Researcher: What surface does this minibinder cover on its target, the HD domain-containing protein from Sphingomonadaceae?

Modeller: A mostly helical one, with a nonpolar middle and charged residues around the rim. The structures and binding outcomes here are all computed from modelled interfaces, not measured.

Researcher: The target sequence is: MRQGNPPCVGQRFHIFQIGLDQMIDKLFHIINKFGRLTYGEDITQIEHALQCAQLAREDRAADTLIAAALLHDIGQFIDDAGNAAEQRGIDARHEVIGAAFLATAFPDSVTEPVRMHVEAKRYLCASEPGYRSALSRASELSLQLQGGPMTTAEASAFAQARFFEEAIRLRRYDDTGKRKNWAVSELESYRPLLERLIGDRAARETSDGRN

The three-helix, 66-residue binder starts as: MSEEEKRRMELTEEFIELFKIIMELLANVDDLSPEDYDRLEEAYRRYTEVMRQLSREEILEVIARM

What does D30K do, in the binder's first loop?

Modeller: Predicted binding is much stronger. D30 hydrogen-bonds to the target's backbone but sits near its acidic D79 and D80. In a shifted pose, K30 lies against target D79 and A84 and makes a backbone hydrogen bond with R88, while binder Y37 loses its hydrogen bond to target D79. Relief of charge repulsion probably helps. This mutant becomes the running best.

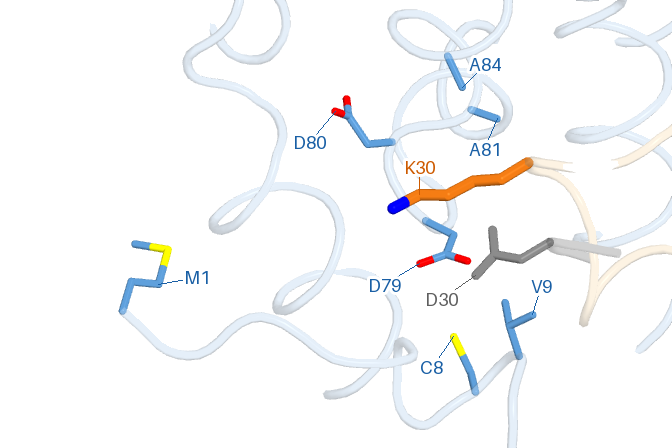
D30K near target D79, D80, A81 and A84, with the old side chain gray, the new one orange and target residues blue. The close-ups each come from a single predicted structure, whose polar contacts are dashed; the text counts only contacts that most of the models share.

Researcher: With K30 in place, what about Y47I in helix 2?

Modeller: It greatly reduces predicted binding. Y47 rests on target A103, whereas I47 finds no lasting contact and the binder moves. In this background, the shorter side chain seems not to reach.

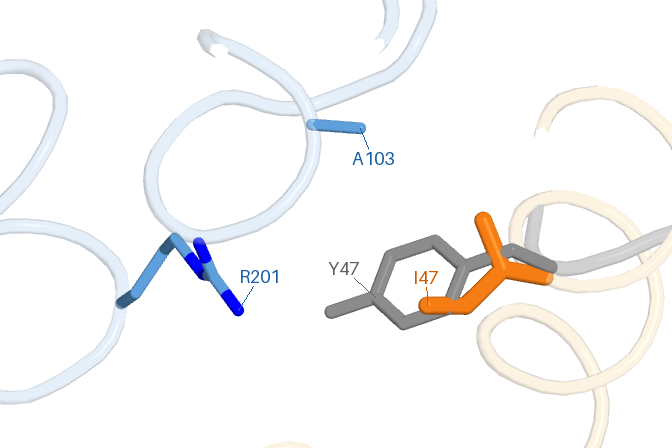
Y47I beside target A103 and R201.

Researcher: And V29P+Y37F+E61D?

Modeller: Predicted binding is weaker. Loop residue V29 touches target I78, D79, A81 and I97, and proline keeps only D79. In helix 2, F37 retains target R93 and I97 but loses A92. Position 61, in helix 3, stays off the target. The pose shifts, and no single mutation can be blamed.

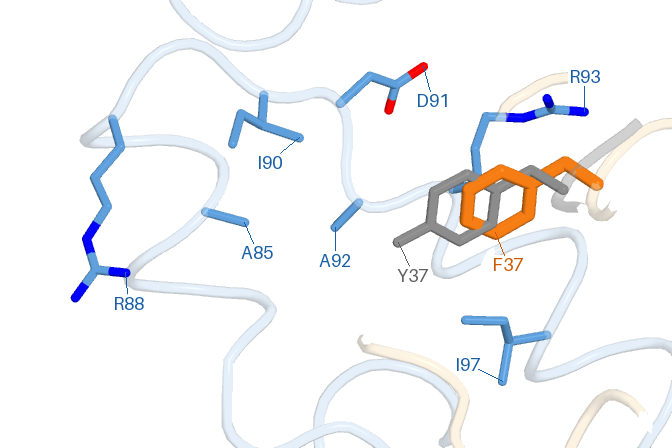
Y37F with target A92, R93 and I97.

Researcher: How does V29P+Y47I+E61D fare?

Modeller: Predicted binding drops sharply. The binder cannot be placed reliably, so the fate of its contacts around target I97 and A103 is unknown. The loss is consistent with Y47I alone.

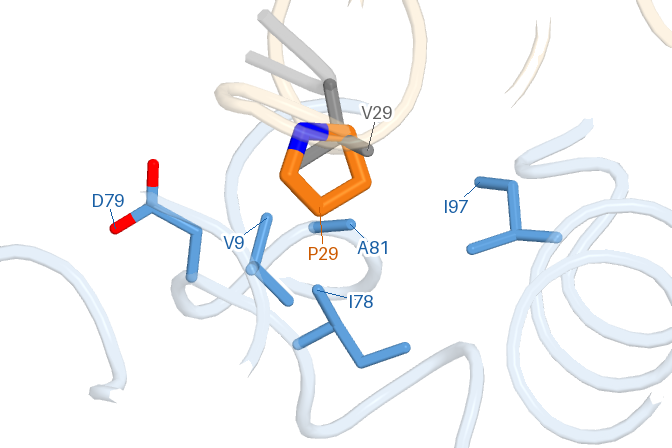
V29P laid onto the earlier pose, near target I78, D79, A81 and I97.

Researcher: What about E61D by itself?

Modeller: Predicted binding is essentially unchanged. Neither acid holds a contact with the target, so shortening the side chain appears to cost little.

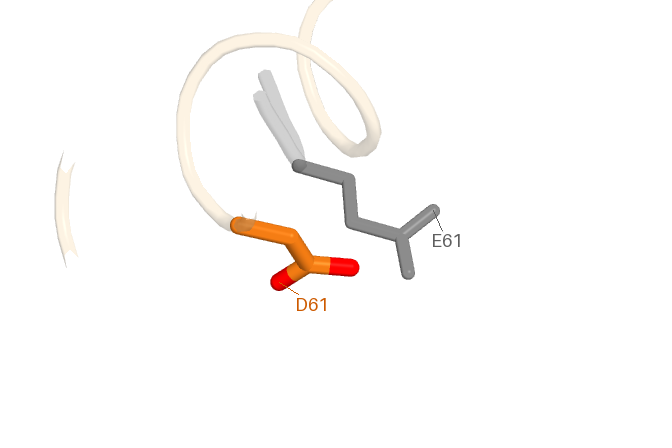
E61D, with no target residue close enough to draw.

Researcher: What happens with E4N+R45Y+I63K?

Modeller: Predicted binding is reduced. Position 4 in helix 1 stays clear of the target. In helix 2, Y45 replaces a like-charge approach to target R115 with packing and a hydrogen bond. In helix 3, I63 lies against target F16, whereas K63 only grazes T104 in a shifted pose. Losing that nonpolar contact may outweigh any gain at 45, but the effects are not separated.

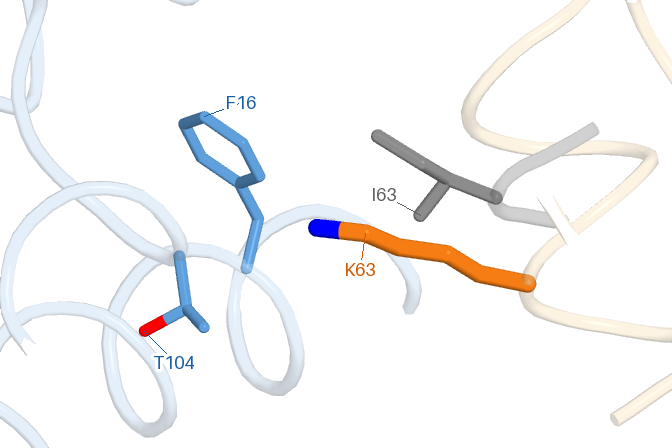
I63K with target F16 and T104.

Researcher: And V29I+R45A+Y47R?

Modeller: Much weaker predicted binding, with no dependable pose. The mutant enlarges the valine beside target I97, removes a positive charge near target R115 and puts one where tyrosine meets target A103. A charge could suit that nonpolar spot poorly, though nothing isolates it.

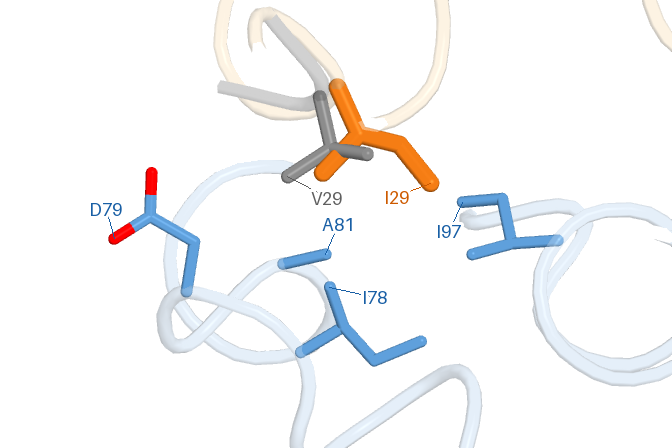
V29I laid onto the earlier pose, beside target I78, D79, A81 and I97.

Researcher: What does Y37F do alone?

Modeller: It leaves predicted binding about level. The ring still meets target R93 and I97, though its contact with A92 goes, as does binder F19's with target T104. The hydroxyl looks dispensable, but the running best keeps Y37.

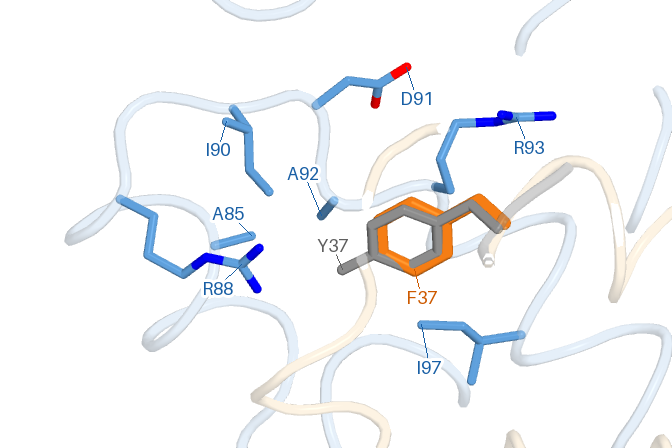
Y37F near target A92, R93 and I97.

Researcher: How about R52D, late in helix 2?

Modeller: Predicted binding is greatly reduced. R52 forms a salt bridge with target D108, despite lying near target R162. Aspartate would lose that bridge and probably repel D108, although the mutant gives no trustworthy pose to confirm this.

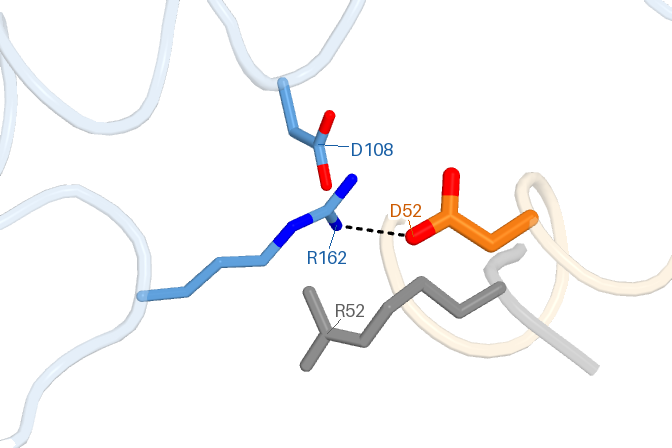
R52D with target D108 and R162.

Researcher: What comes of M23Q+L26V+R56Y?

Modeller: Predicted binding is far weaker. In helix 1, binder M23 touches target R12, while glutamine has no stable partner. V26 keeps target F101 but trades I97 for A100. In helix 3, R56 only brushes target D200, whereas Y56 meets F13, A202 and T206. The binder shifts, and its first loop loses contacts with target D79, A81 and A84. The tyrosine's new contacts apparently cannot compensate.

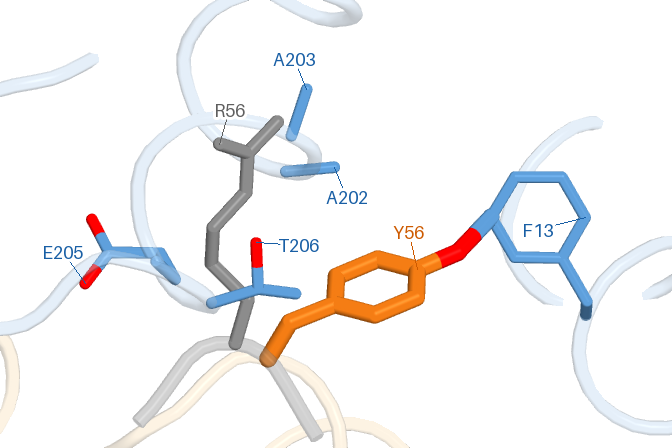
R56Y near target F13, A202 and T206, with the old binder laid onto the new pose.

Researcher: And L26F?

Modeller: Predicted binding falls steeply. Leucine fits against target I97 and F101, and a rigid ring may be too bulky there. With no reliable placement for the mutant, crowding remains an inference.

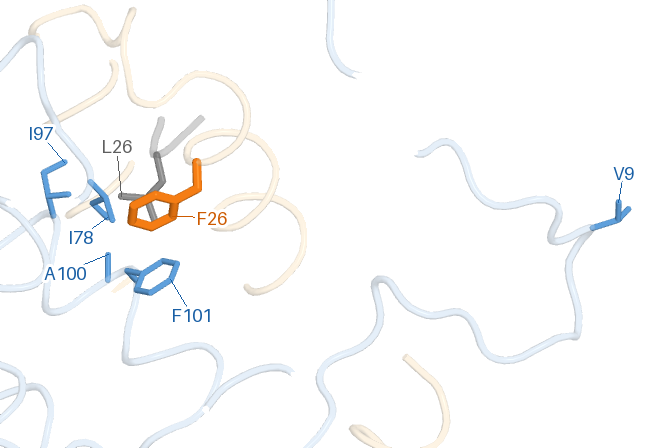
L26F beside target I97, A100 and F101.

Researcher: What about L60I in helix 3?

Modeller: There is no appreciable change in predicted binding. Leucine touches target A203 and isoleucine touches F16, while binder V29 loses target D79. One nonpolar contact seems to stand in for another. L60 stays.

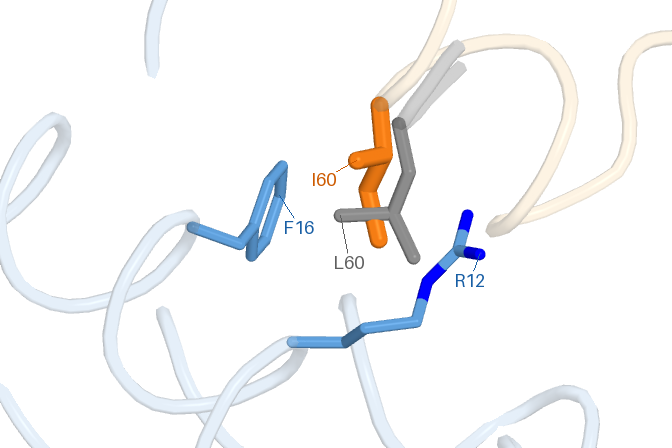
L60I near target R12 and F16, with the old binder laid onto the new pose.

Researcher: How does Y37F+Y47I+E61D fare?

Modeller: Predicted binding is greatly improved. In a shifted pose, F37 exchanges target A92 for V96 while keeping R93 and I97. I47 reaches target T104 as well as A103, and D61 now grazes target F16. Binder I22 gains target T104, binder M23 gains target F101, and binder R56 hydrogen-bonds to the backbone of target E195, although binder L26, V29 and K30 give up some packing.

Singly, Y37F and E61D are neutral and Y47I is very costly, so the gain belongs to the combination. It may let the helices settle more snugly on the nonpolar patch. All three join K30 in the running best.

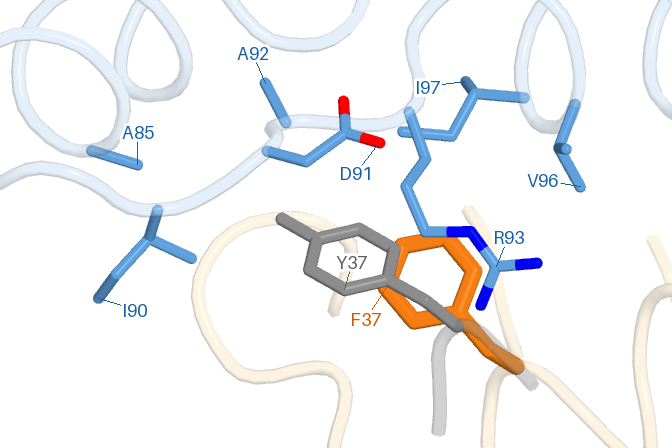
Y37F with target R93, V96 and I97.

Researcher: From there, what does M23F+F37Q+S55D do?

Modeller: It makes predicted binding much weaker, and no credible pose emerges. It enlarges the methionine on target F101, swaps the ring on target V96 and I97 for a polar amide, and charges a loop serine that skims target R201. Disrupted nonpolar packing is plausible, but the mutations cannot be told apart.

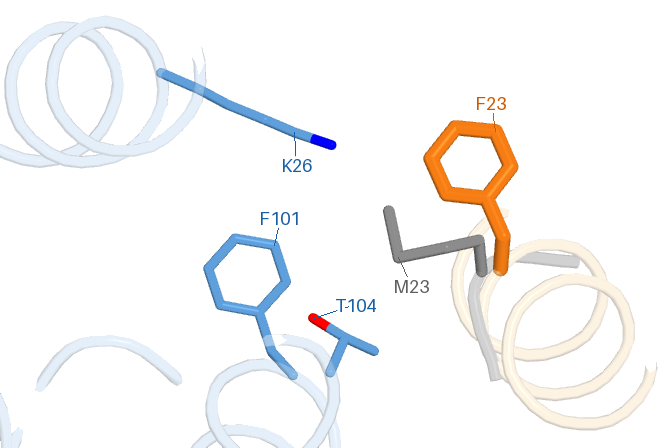
M23F laid onto the earlier pose, near target K26, F101 and T104.

Researcher: And L54D, in the second loop?

Modeller: Predicted binding is reduced. L54 has a backbone hydrogen bond with target R201, while D54 has no persistent contact. The binder shifts and I47 leaves target A103 and T104, despite some new contacts elsewhere. Aspartate could make the same backbone bond, so it probably acts by reshaping the loop.

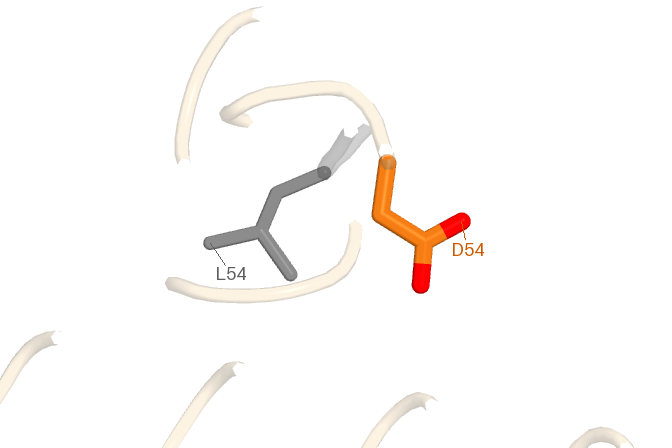
L54D, with the old binder laid onto the new pose and no target residue close enough to draw.

Researcher: What about T12I+V29P+M51I?

Modeller: Predicted binding stays about the same. Position 12 in helix 1 remains off the target, and position 51 in helix 2 only skims the region around target A103 either way. P29 keeps target I78 and D79 but loses I97, which binder L26 and L32 pick up, perhaps in compensation. None of these mutations is kept.

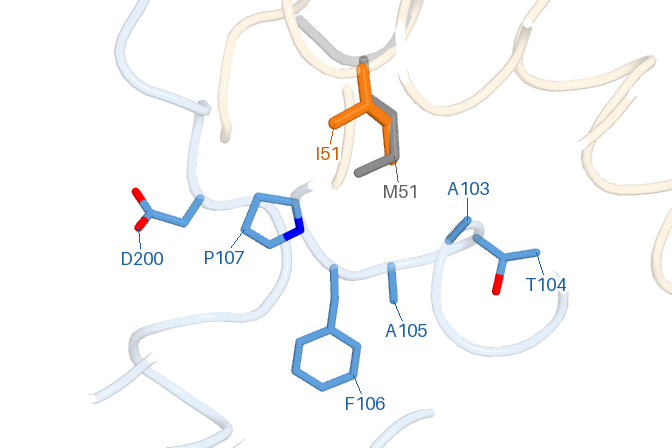
M51I beside target A103, T104, A105 and F106.

Researcher: And E3P?

Modeller: Predicted binding is effectively unchanged. Neither residue engages the target, and proline is often tolerated in a helix's first turn. E3 stays.

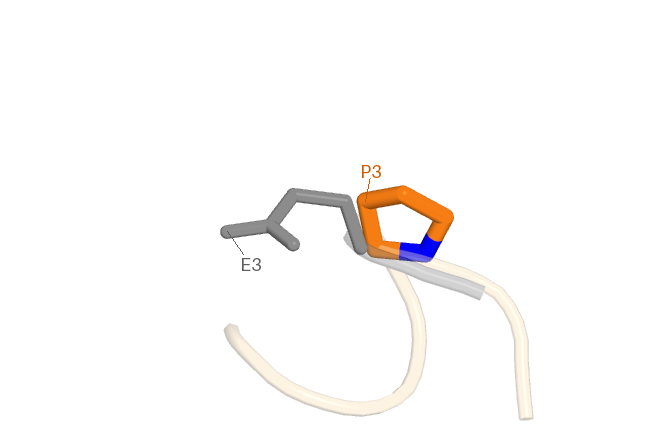
E3P, with no target residue near enough to show.

Researcher: Which design comes out best overall?

Modeller: D30K+Y37F+Y47I+E61D, with a confidently modelled interface and much stronger predicted binding than the start. Its sequence is: MSEEEKRRMELTEEFIELFKIIMELLANVKDLSPEDFDRLEEAYRRITEVMRQLSREEILDVIARM

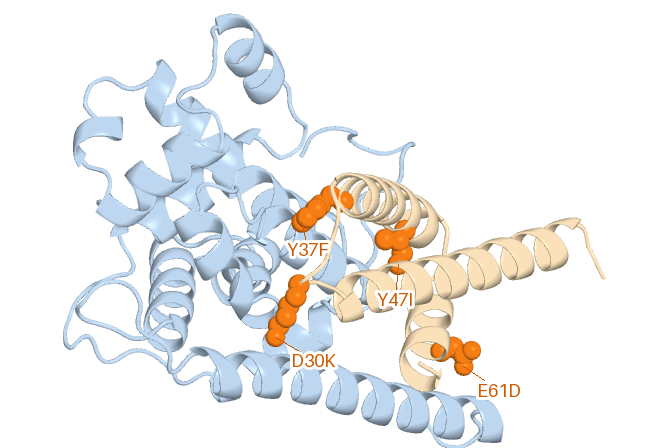
The whole final complex, with the target pale blue, the binder pale orange and side chains that differ from the start as orange spheres.

Researcher: So what does this target want from a binder?

Modeller: The predictions favor nonpolar side chains over the target helix running from V96 to T104. Binder F19, I22, M23, L26, V29, F37, L40 and I47 supply them. Leucine is preferred to phenylalanine at 26, an aromatic ring suits 37, and isoleucine at 47 is favored only alongside F37 and D61.

At the rim, they favor lysine over aspartate at 30, near target D79 and D80. Binder E41 pairs with target R93, and Y44 hydrogen-bonds to target T111 and E112, though no mutant tests either position. In helix 3, binder L60 covers target F16 and L20, and I63 meets the target's M23 and A105.

They argue against aspartate at 30, 52 or 54 and, less certainly, against polar replacements at 23, 37 or 63. They also favor judging mutations together, because a side chain that loses its contact in one pose can fit well in another.